# Substitutions in a nanobody against a VapC toxin

The starting design is a 126-residue nanobody, modelled against a largely helical face of a type II toxin-antitoxin system VapC family toxin from a Candidatus Diapherotrites archaeon.

Target: MTCLESDFLIALMHKDAEAVQKFLNLEKGSLPLCITPITAAELFHGAFKSKNPSELEKVESVLSALGFLYFDFLSAKYCGSIMAFLDKAGHIGDLDTLTGAICARYGETLVTKNIKHFSKIKNLKIETW

Starting design: EVQLLESGGGLVQAGDSLRLSCAASGRTSYIYSTGWFRQAPGKEREFVAAINKRSGNTYYADSVKGRFTISRDNAKNTVYLQMNSLKPEDTAIYYCAAESVFISGDPGREENYYYWGQGTQVTVSS

The predicted pose of the binder on its target:
């Protein structure tokens, strides 16, 4: 599968031209699109903060179309290992660490513009937009 | 990809009814709303009706309100346009179109629709 990060999904919802083009290319591929619980929580946070009921409905519609990568026992182990490494190599923020750890645990490619942060995570495949 | 296939077009007389169908296939979970647009000869394509897949909310152009009803059967991935009291002015190619959950907007604006069918002809004779 291909995992979508918050920055990409938010840009799509705002019809950012580069994000739209990347999505159209991804849609032509055969791989299912997926999301982490961390990214899902970030989208819901934005929707509730907006106080606009149509934003919540859009987020729910987006999430219903995506596969869901659950935070399981192995995800926790991966996350702990990555956090320990980043204590020495430089922190990237807890939410980014959790998102990257889940994607790495499942072996899925992460679509994001934040290459600087996510490239610090070993064995994480990254595509930008 | 999402594929849309229209059916149910044909030749009818003024005052008659006709029901169009739009069957979706492929990644149908990507559909946010499905709508109908129509294009008469020599005219620009115009919005007719749309329905949101999840909420069931409907939208109609003023020219068809009260005569046309859009509905959905999500189990069959199919949207219907019931066209009653047809007029010669309703003669057009009718296109099914769908918005993506990822890139959605005003259901009345053609540029928000990324998936399109090939169209079905409706001809209303006087």
């Amino acid at each position: 599968m291909t995992c979508l990060e918050s920055d990409f999904l938010i840009a799509l919802m705002h019809k950012d031209a580069e994000a739209v083009q990347k999505f159209l290319n991804l849609e032509k591929g055969s791989l299912p699109l997926c999301i982490t619980p961390i990214t899902a929580a970030e989208l819901f946070h934005g929707a509730f903060k907006s106080k606009n009921p149509s934003e919540l409905e859009k987020v729910e519609s987006v999430l219903s179309a995506l596969g869901f990568l659950y935070f399981d026992f192995l995800s926790a182990k991966y996350c702990g290992s990555i956090m320990a490494f980043l204590d020495k190599a430089g922190h990237i923020g807890d939410l980014d660490t959790l998102t990257g750890a889940i994607c790495a645990r499942y072996g899925e490619t992460l679509v994001t513009k934040n290459i600087k942060h996510f490239s610090k995570i070993k064995n994480l495949k990254i595509e930008t937009w | 990809e999402v594929q849309l296939l229209e059916s149910g077009g044909g030749l009818v007389q003024a005052g008659d009814s006709l029901r169009l169908s739009c069957a979706a296939s492929g990644r149908t979970s990507y559909i946010y709303s499905t709508g109908w647009f129509r294009q008469a000869p020599g005219k620009e394509r115009e919005f007719v009706a749309a329905i949101n897949k999840r909420s069931g909310n409907t939208y109609y152009a003023d020219s068809v309100k009260g005569r046309f009803t859009i509905s959905r059967d999500n189990a069959k991935n199919t949207v219907y346009l019931q066209m009653n009291s047809l007029k010669p002015e309703d003669t057009a190619i009718y296109y099914c179109a769908a918005e993506s959950v990822f890139i959605s907007g005003d259901p009345g604006r053609e540029e928000n629709y990324y998936y399109w069918g090939q169209g079905t002809q409706v001809t209303v004779s006087s």

Numbering is sequential along each chain. The binder's CDR3 lays Val101, Phe102 and Ile103 on a hydrophobic patch that includes target Leu12, Phe23 and Val62. CDR1 sits alongside, and CDR2 forms a salt bridge from Arg54 to target Glu60.

All structures and binding outcomes here are computed, not measured. Each mutant is compared with its parent, the best design so far. Substituted residues are the binder's, and the residues they touch are the target's.

## Phe102→Val/Gly105→Tyr

In CDR3, Phe102 contacts Leu9, Phe23, Val62, Ala65 and Leu66, while Gly105 grazes Lys15. What would you expect these substitutions to do to binding?

Prediction: Probably weaken it greatly, so the parent stays. Val102 gains Leu12 but loses Ala65 and Leu66, and Tyr105 finds no steady partner. Valine may be too small for the patch, though either change could be responsible.

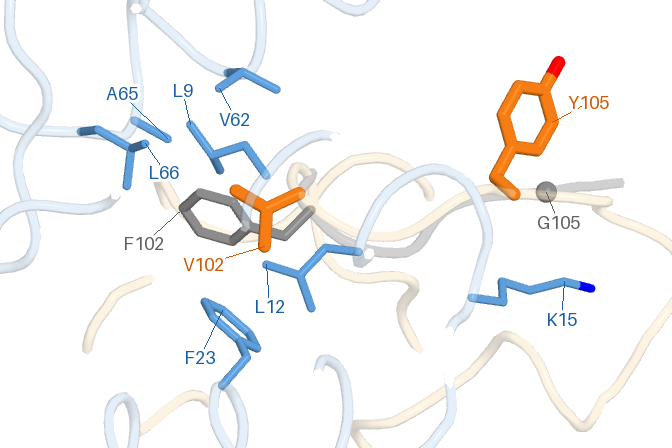
Phe102→Val/Gly105→Tyr near target Lys15, Phe23 and Leu66, with old side chains gray, new ones orange and target residues blue. Each close-up shows one of several predicted models, with close polar atoms joined by dashes; the text follows the consensus of the predictions, so the two can differ.

## Tyr30→Phe/Ile103→Met

Tyr30 in CDR1 rests on Phe23, Glu27 and Ala65. Ile103 meets Leu12, Lys15, Val20 and Phe23. How does this mutant compare with the parent?

Prediction: It binds better and becomes the parent. Phe30 adds Leu33, while Met103 gives up Val20. Shedding the hydroxyl may suit the ring's greasy surroundings, but the pair shares the credit.

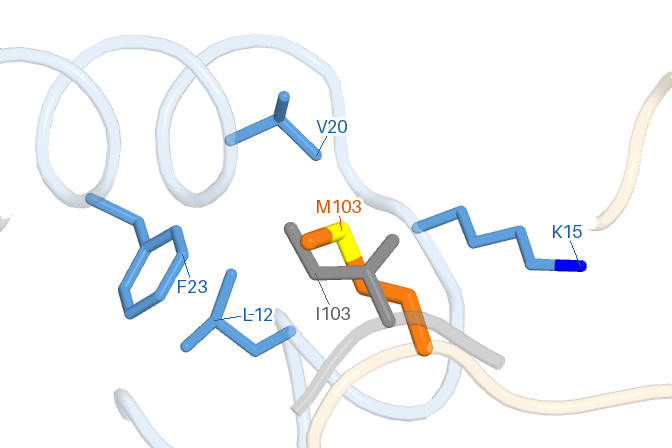
Ile103→Met with target Leu12, Lys15, Val20 and Phe23.

## Phe30→Tyr/Phe102→Trp

Phe30 reaches Leu33, and Phe102 lies among Leu9, Leu12, Phe23, Val62 and Leu66. How does this mutant stack up against the parent?

Prediction: Behind it. Tyr30 loses Leu33. Trp102 adds Leu33, Ala65 and a backbone hydrogen bond with Met13, so extra contacts are no guarantee. The hydroxyl or the bulkier ring may fit poorly.

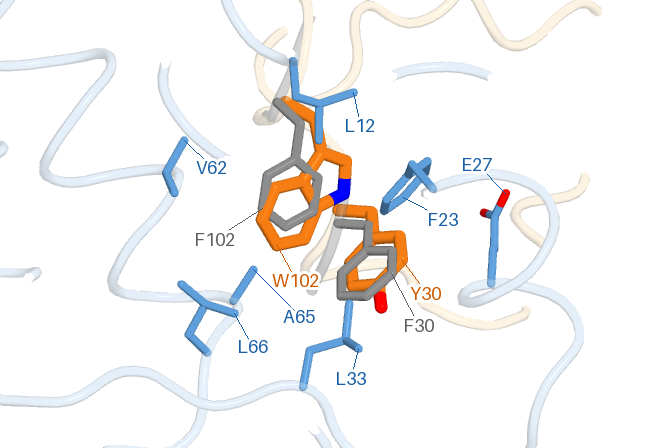
Phe30→Tyr/Phe102→Trp with target Phe23, Leu33 and Leu66.

## Ser104→Pro

Ser104 in CDR3 only brushes Lys15 and Lys58. Does proline strengthen or weaken the complex?

Prediction: It strengthens it and is carried forward. Pro104 lies against Lys58, and its backbone hydrogen-bonds to Lys15. Binder Tyr114 also gains a hydrogen bond to Glu27. Proline restricts the backbone and may hold the loop in a useful shape.

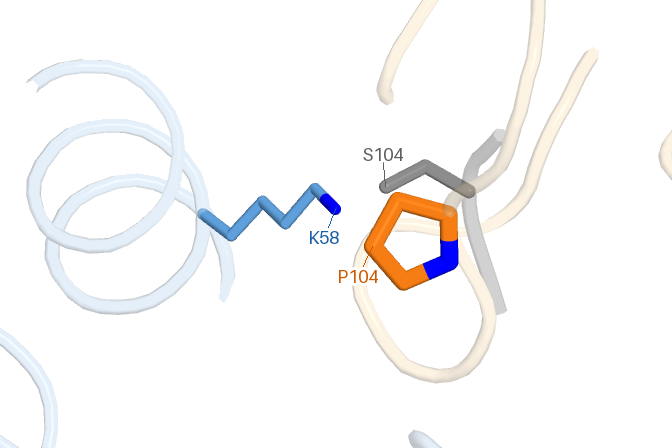
Ser104→Pro beside target Lys58.

## Ser100→Phe

Ser100 in CDR3 makes only glancing contact with Phe23. Does phenylalanine improve recognition of the target?

Prediction: No, recognition worsens, and the parent stays. Phe100 meets Phe23, Leu24 and Glu27, but binder Tyr114 loses Phe23, and binder Arg54 stops leaning on Glu60 and Ser61. The ring may be crowded by its neighbours.

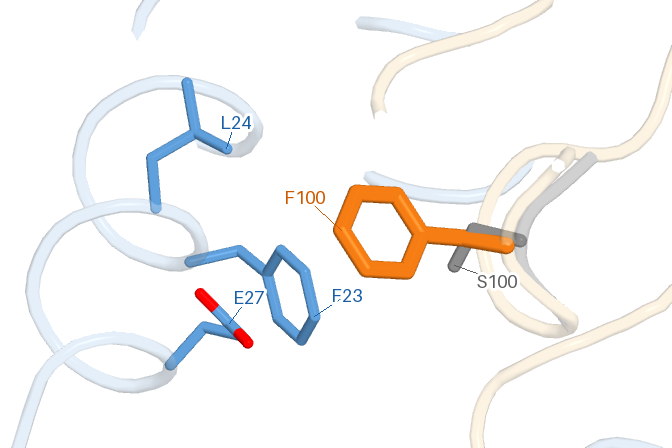
Ser100→Phe with target Phe23, Leu24 and Glu27.

## Ser33→Thr/Arg109→Pro

Neither Ser33 in CDR1 nor Arg109 in CDR3 touches the target steadily. Is this pair good or bad for binding?

Prediction: Neither, and it is not kept. The new residues also stay clear of the target, which probably explains the indifference.

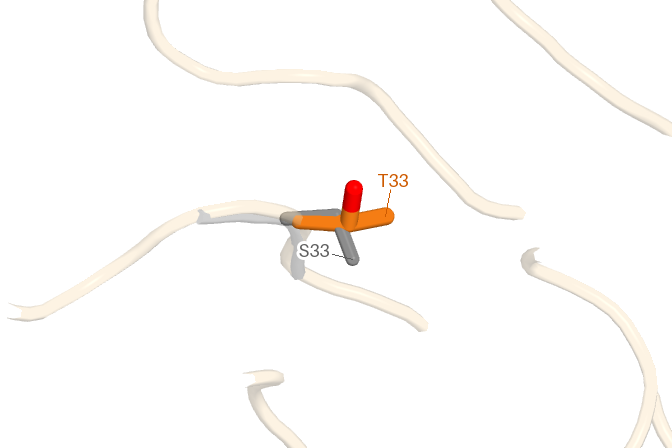
Ser33→Thr, with no target residue close enough to draw.

## Ser100→Phe/Arg109→Pro

Ser100 skims Phe23, and Arg109 has no lasting contact. What would you expect from changing them together?

Prediction: Probably weaker binding, so the parent stands. Phe100 meets Phe23, while binder Tyr114 loses both Phe23 and its hydrogen bond to Glu27. Pro109 makes no steady contact and apparently does not help accommodate the ring.

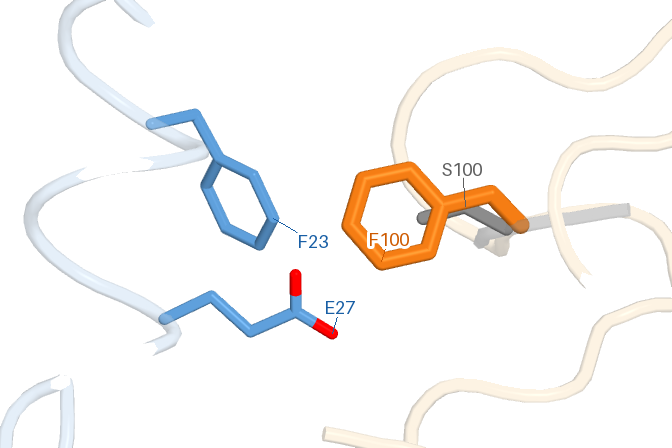
Ser100→Phe with target Phe23 and Glu27.

## Tyr32→Met

Tyr32 in CDR1 lies against Lys58 and Ser61 on a target helix. With methionine there, how does binding compare with the parent's?

Prediction: The mutant binds worse. Met32 just grazes Ser61, and binder Tyr114 loses its contacts too. A flat ring probably covers this helix better than a flexible chain does.

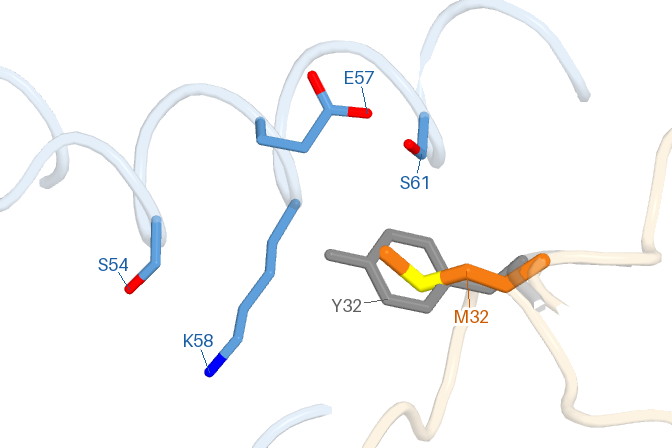
Tyr32→Met with target Glu57, Lys58 and Ser61.

## Tyr114→Asn/Tyr115→Asn

Both CDR3 tyrosines hydrogen-bond to Glu27. Tyr114 also covers Phe23 and Leu24, and Tyr115 leans on Glu27. Where does this mutant stand against the parent?

Prediction: Far behind it. The mutant cannot be placed reliably on the target, so its contacts are unknown. Small polar side chains probably cannot replace the surface these rings supply together.

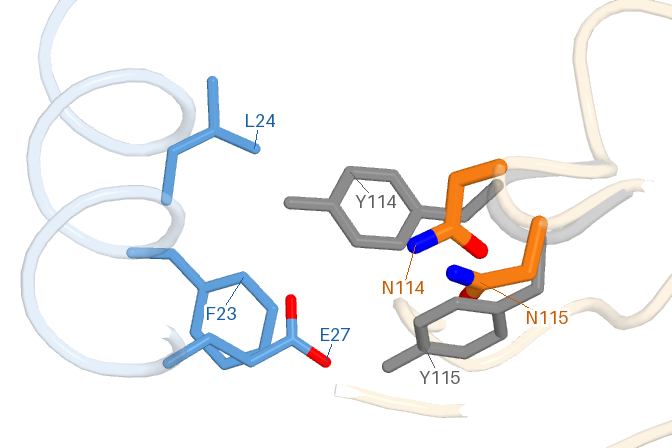
Tyr114→Asn/Tyr115→Asn laid onto the parent's pose, near target Phe23, Leu24 and Glu27.

## Tyr32→Lys/Asp106→Pro

Tyr32 contacts Lys58 and Ser61, while Asp106 in CDR3 has no steady partner. Do these substitutions strengthen or weaken the complex?

Prediction: They weaken it and are dropped. Neither new residue engages the target, and binder Arg54 loses its salt bridge to Glu60. As with methionine, the missing ring is a plausible cause, though Pro106 may contribute.

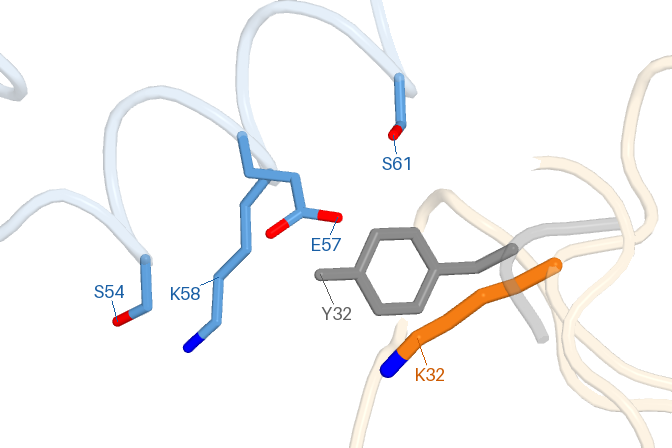
Tyr32→Lys with target Glu57, Lys58 and Ser61.

## Ser100→Phe/Tyr115→Val

Ser100 brushes Phe23, and Tyr115 both leans on and hydrogen-bonds to Glu27. Does this pair improve recognition?

Prediction: Yes, greatly, and the mutant becomes the parent. Phe100 covers Phe23 and Glu27, while Val115 makes no steady contact. The binder's N-terminus moves in: Glu1 meets Glu27 and Lys28, and the Val2 backbone hydrogen-bonds to Glu27. Binder Arg54's salt bridge is lost.

Phe100 was unfavorable while Tyr115 was present, so the two rings may compete for room near Glu27. Val115 is never tested alone.

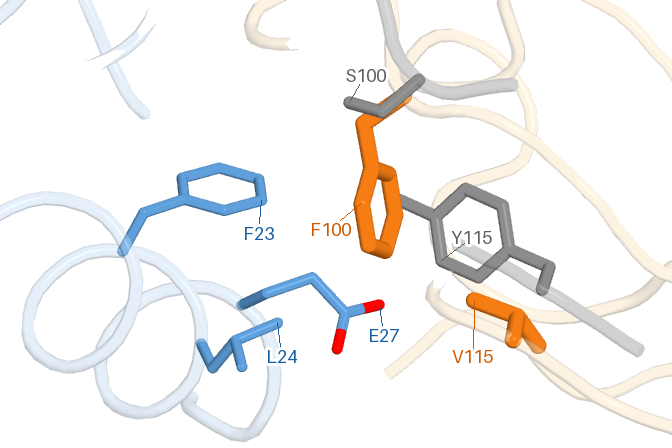
Ser100→Phe/Tyr115→Val with target Phe23, Leu24 and Glu27.

## Ser29→Pro/Arg54→Asn

Ser29 in CDR1 grazes Ala65, and Arg54 rests on Ser61. Good or bad for binding?

Prediction: Neither, so the parent stays. Pro29 settles on Ala65, while Asn54 only skims Ser61. These contacts may matter little, or their changes may cancel.

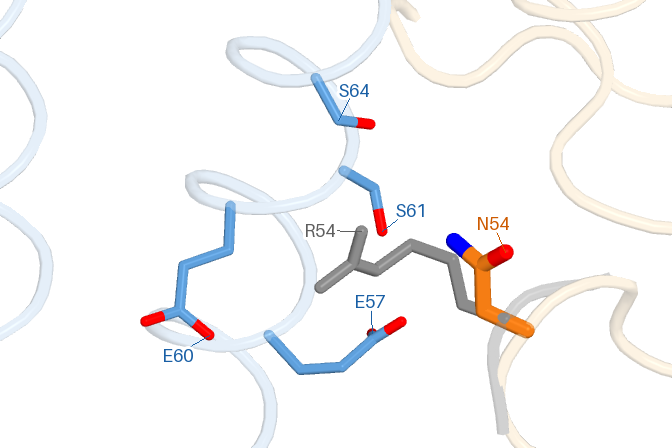
Arg54→Asn with target Glu57, Glu60, Ser61 and Ser64.

## Phe100→Ser/Met103→Ile

Phe100 covers Phe23 and Glu27, and Met103 now touches Leu12, Val20 and Phe23. What would you expect from restoring the starting residues?

Prediction: Probably much weaker binding. Ser100 keeps Phe23 but loses Glu27, Ile103 adds Lys15, and binder Tyr114 shifts from Val20 and Leu24 to Phe23 and Glu27. With Tyr115 already gone, losing Phe100 may leave a gap, although isoleucine could also cost something.

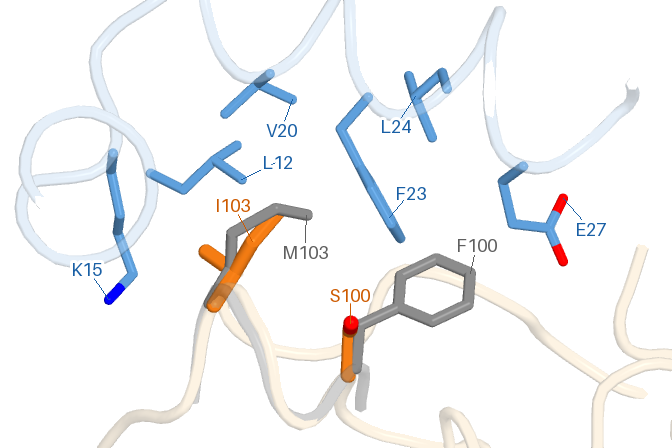
Phe100→Ser/Met103→Ile with target Leu12, Val20, Phe23 and Glu27.

## Asn52→Tyr/Phe102→Ile

Asn52 in CDR2 brushes Glu57, while Phe102 reaches across the hydrophobic patch to Leu66. How does this mutant compare with the parent?

Prediction: It binds far worse. Tyr52 has no steady contact, and binder Tyr32 loses a hydrogen bond to Glu57. Ile102 misses Leu66, as valine did, hinting that branched aliphatic chains fall short here, though neither is tested alone.

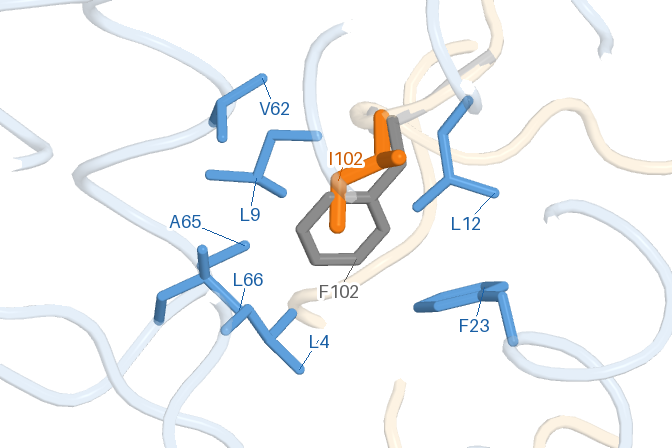
Phe102→Ile with target Leu9, Phe23, Val62 and Leu66.

## Phe30→Ser

Phe30 touches Phe23, Glu27, Leu33 and Ala65. How does the serine mutant stack up?

Prediction: Behind the parent. Ser30 retains only a light touch on Ala65. This single substitution suggests that the ring's nonpolar bulk is useful.

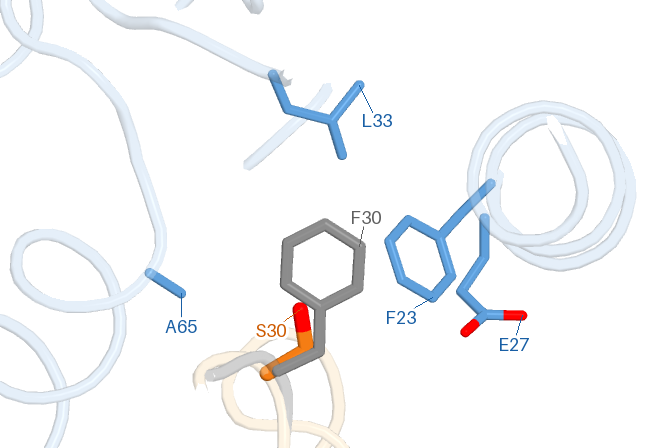
Phe30→Ser with target Phe23, Glu27, Leu33 and Ala65.

## Phe30→Tyr/Phe100→Ser

Both phenylalanines contact Phe23 and Glu27, and Phe30 also reaches Leu33. Does reverting them strengthen or weaken the complex?

Prediction: It weakens it greatly. Tyr30 loses Leu33, Ser100 just grazes Phe23, and binder Glu1 and Val2 lose contacts with Glu27. Both mutants that remove Phe100 fare much worse, which points to that ring without isolating it.

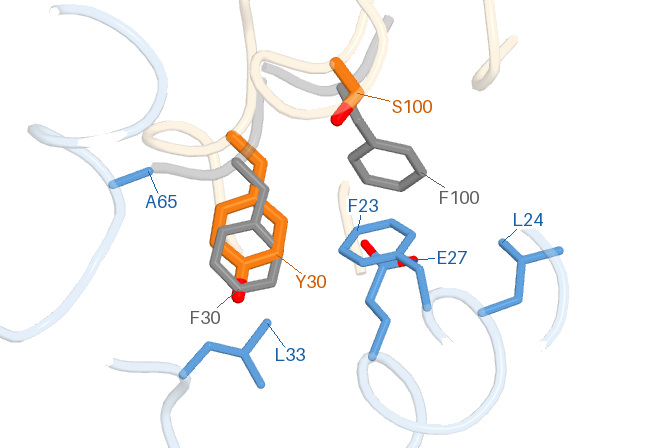
Phe30→Tyr/Phe100→Ser with target Phe23, Glu27 and Leu33.

## Asn52→Pro/Tyr114→Gly

Asn52 skims Glu57, and Tyr114 covers Val20 and Leu24. Does this pair improve recognition?

Prediction: No, recognition worsens sharply, and the parent stays. Neither new residue holds a contact. Uncovering the hydrophobic helix surface is a likely cost, though proline could also distort CDR2.

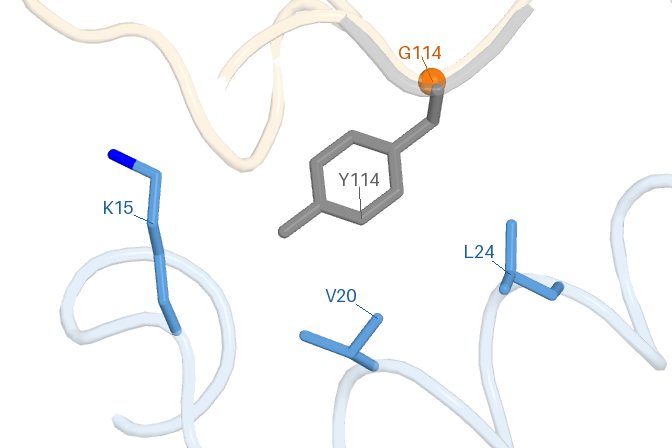
Tyr114→Gly with target Lys15, Val20 and Leu24.

## The final design

The best design carries Tyr30→Phe/Ser100→Phe/Ile103→Met/Ser104→Pro/Tyr115→Val. It has a confidently modelled interface and is predicted to bind far better than the start.

Final design: EVQLLESGGGLVQAGDSLRLSCAASGRTSFIYSTGWFRQAPGKEREFVAAINKRSGNTYYADSVKGRFTISRDNAKNTVYLQMNSLKPEDTAIYYCAAEFVFMPGDPGREENYYVWGQGTQVTVSS

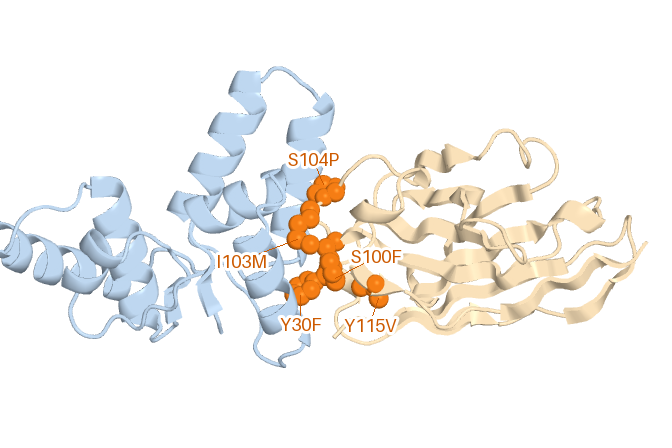
The final complex, with the target pale blue, the binder pale orange and side chains that differ from the start as orange spheres.

## What this target wants

The predictions favor nonpolar side chains around target Phe23. On the binder, that means Phe30 reaching Leu33, Phe102 spanning Leu9 to Leu66, Met103 beside Leu12, and Phe100 paired with a small residue such as valine at 115. Around this core, they favor Tyr32 against the helix bearing Ser61, a rigid Pro104 between Lys15 and Lys58, and Tyr114 over Val20 and Leu24.

They disfavor combining Phe100 with Tyr115, and removing the rings at binder positions 30 or 32. Mutants that shrink 114, or make 102 smaller or larger, also fare worse, though always alongside another substitution. The paired changes at 29 and 54, and at 33 and 109, make little predicted difference.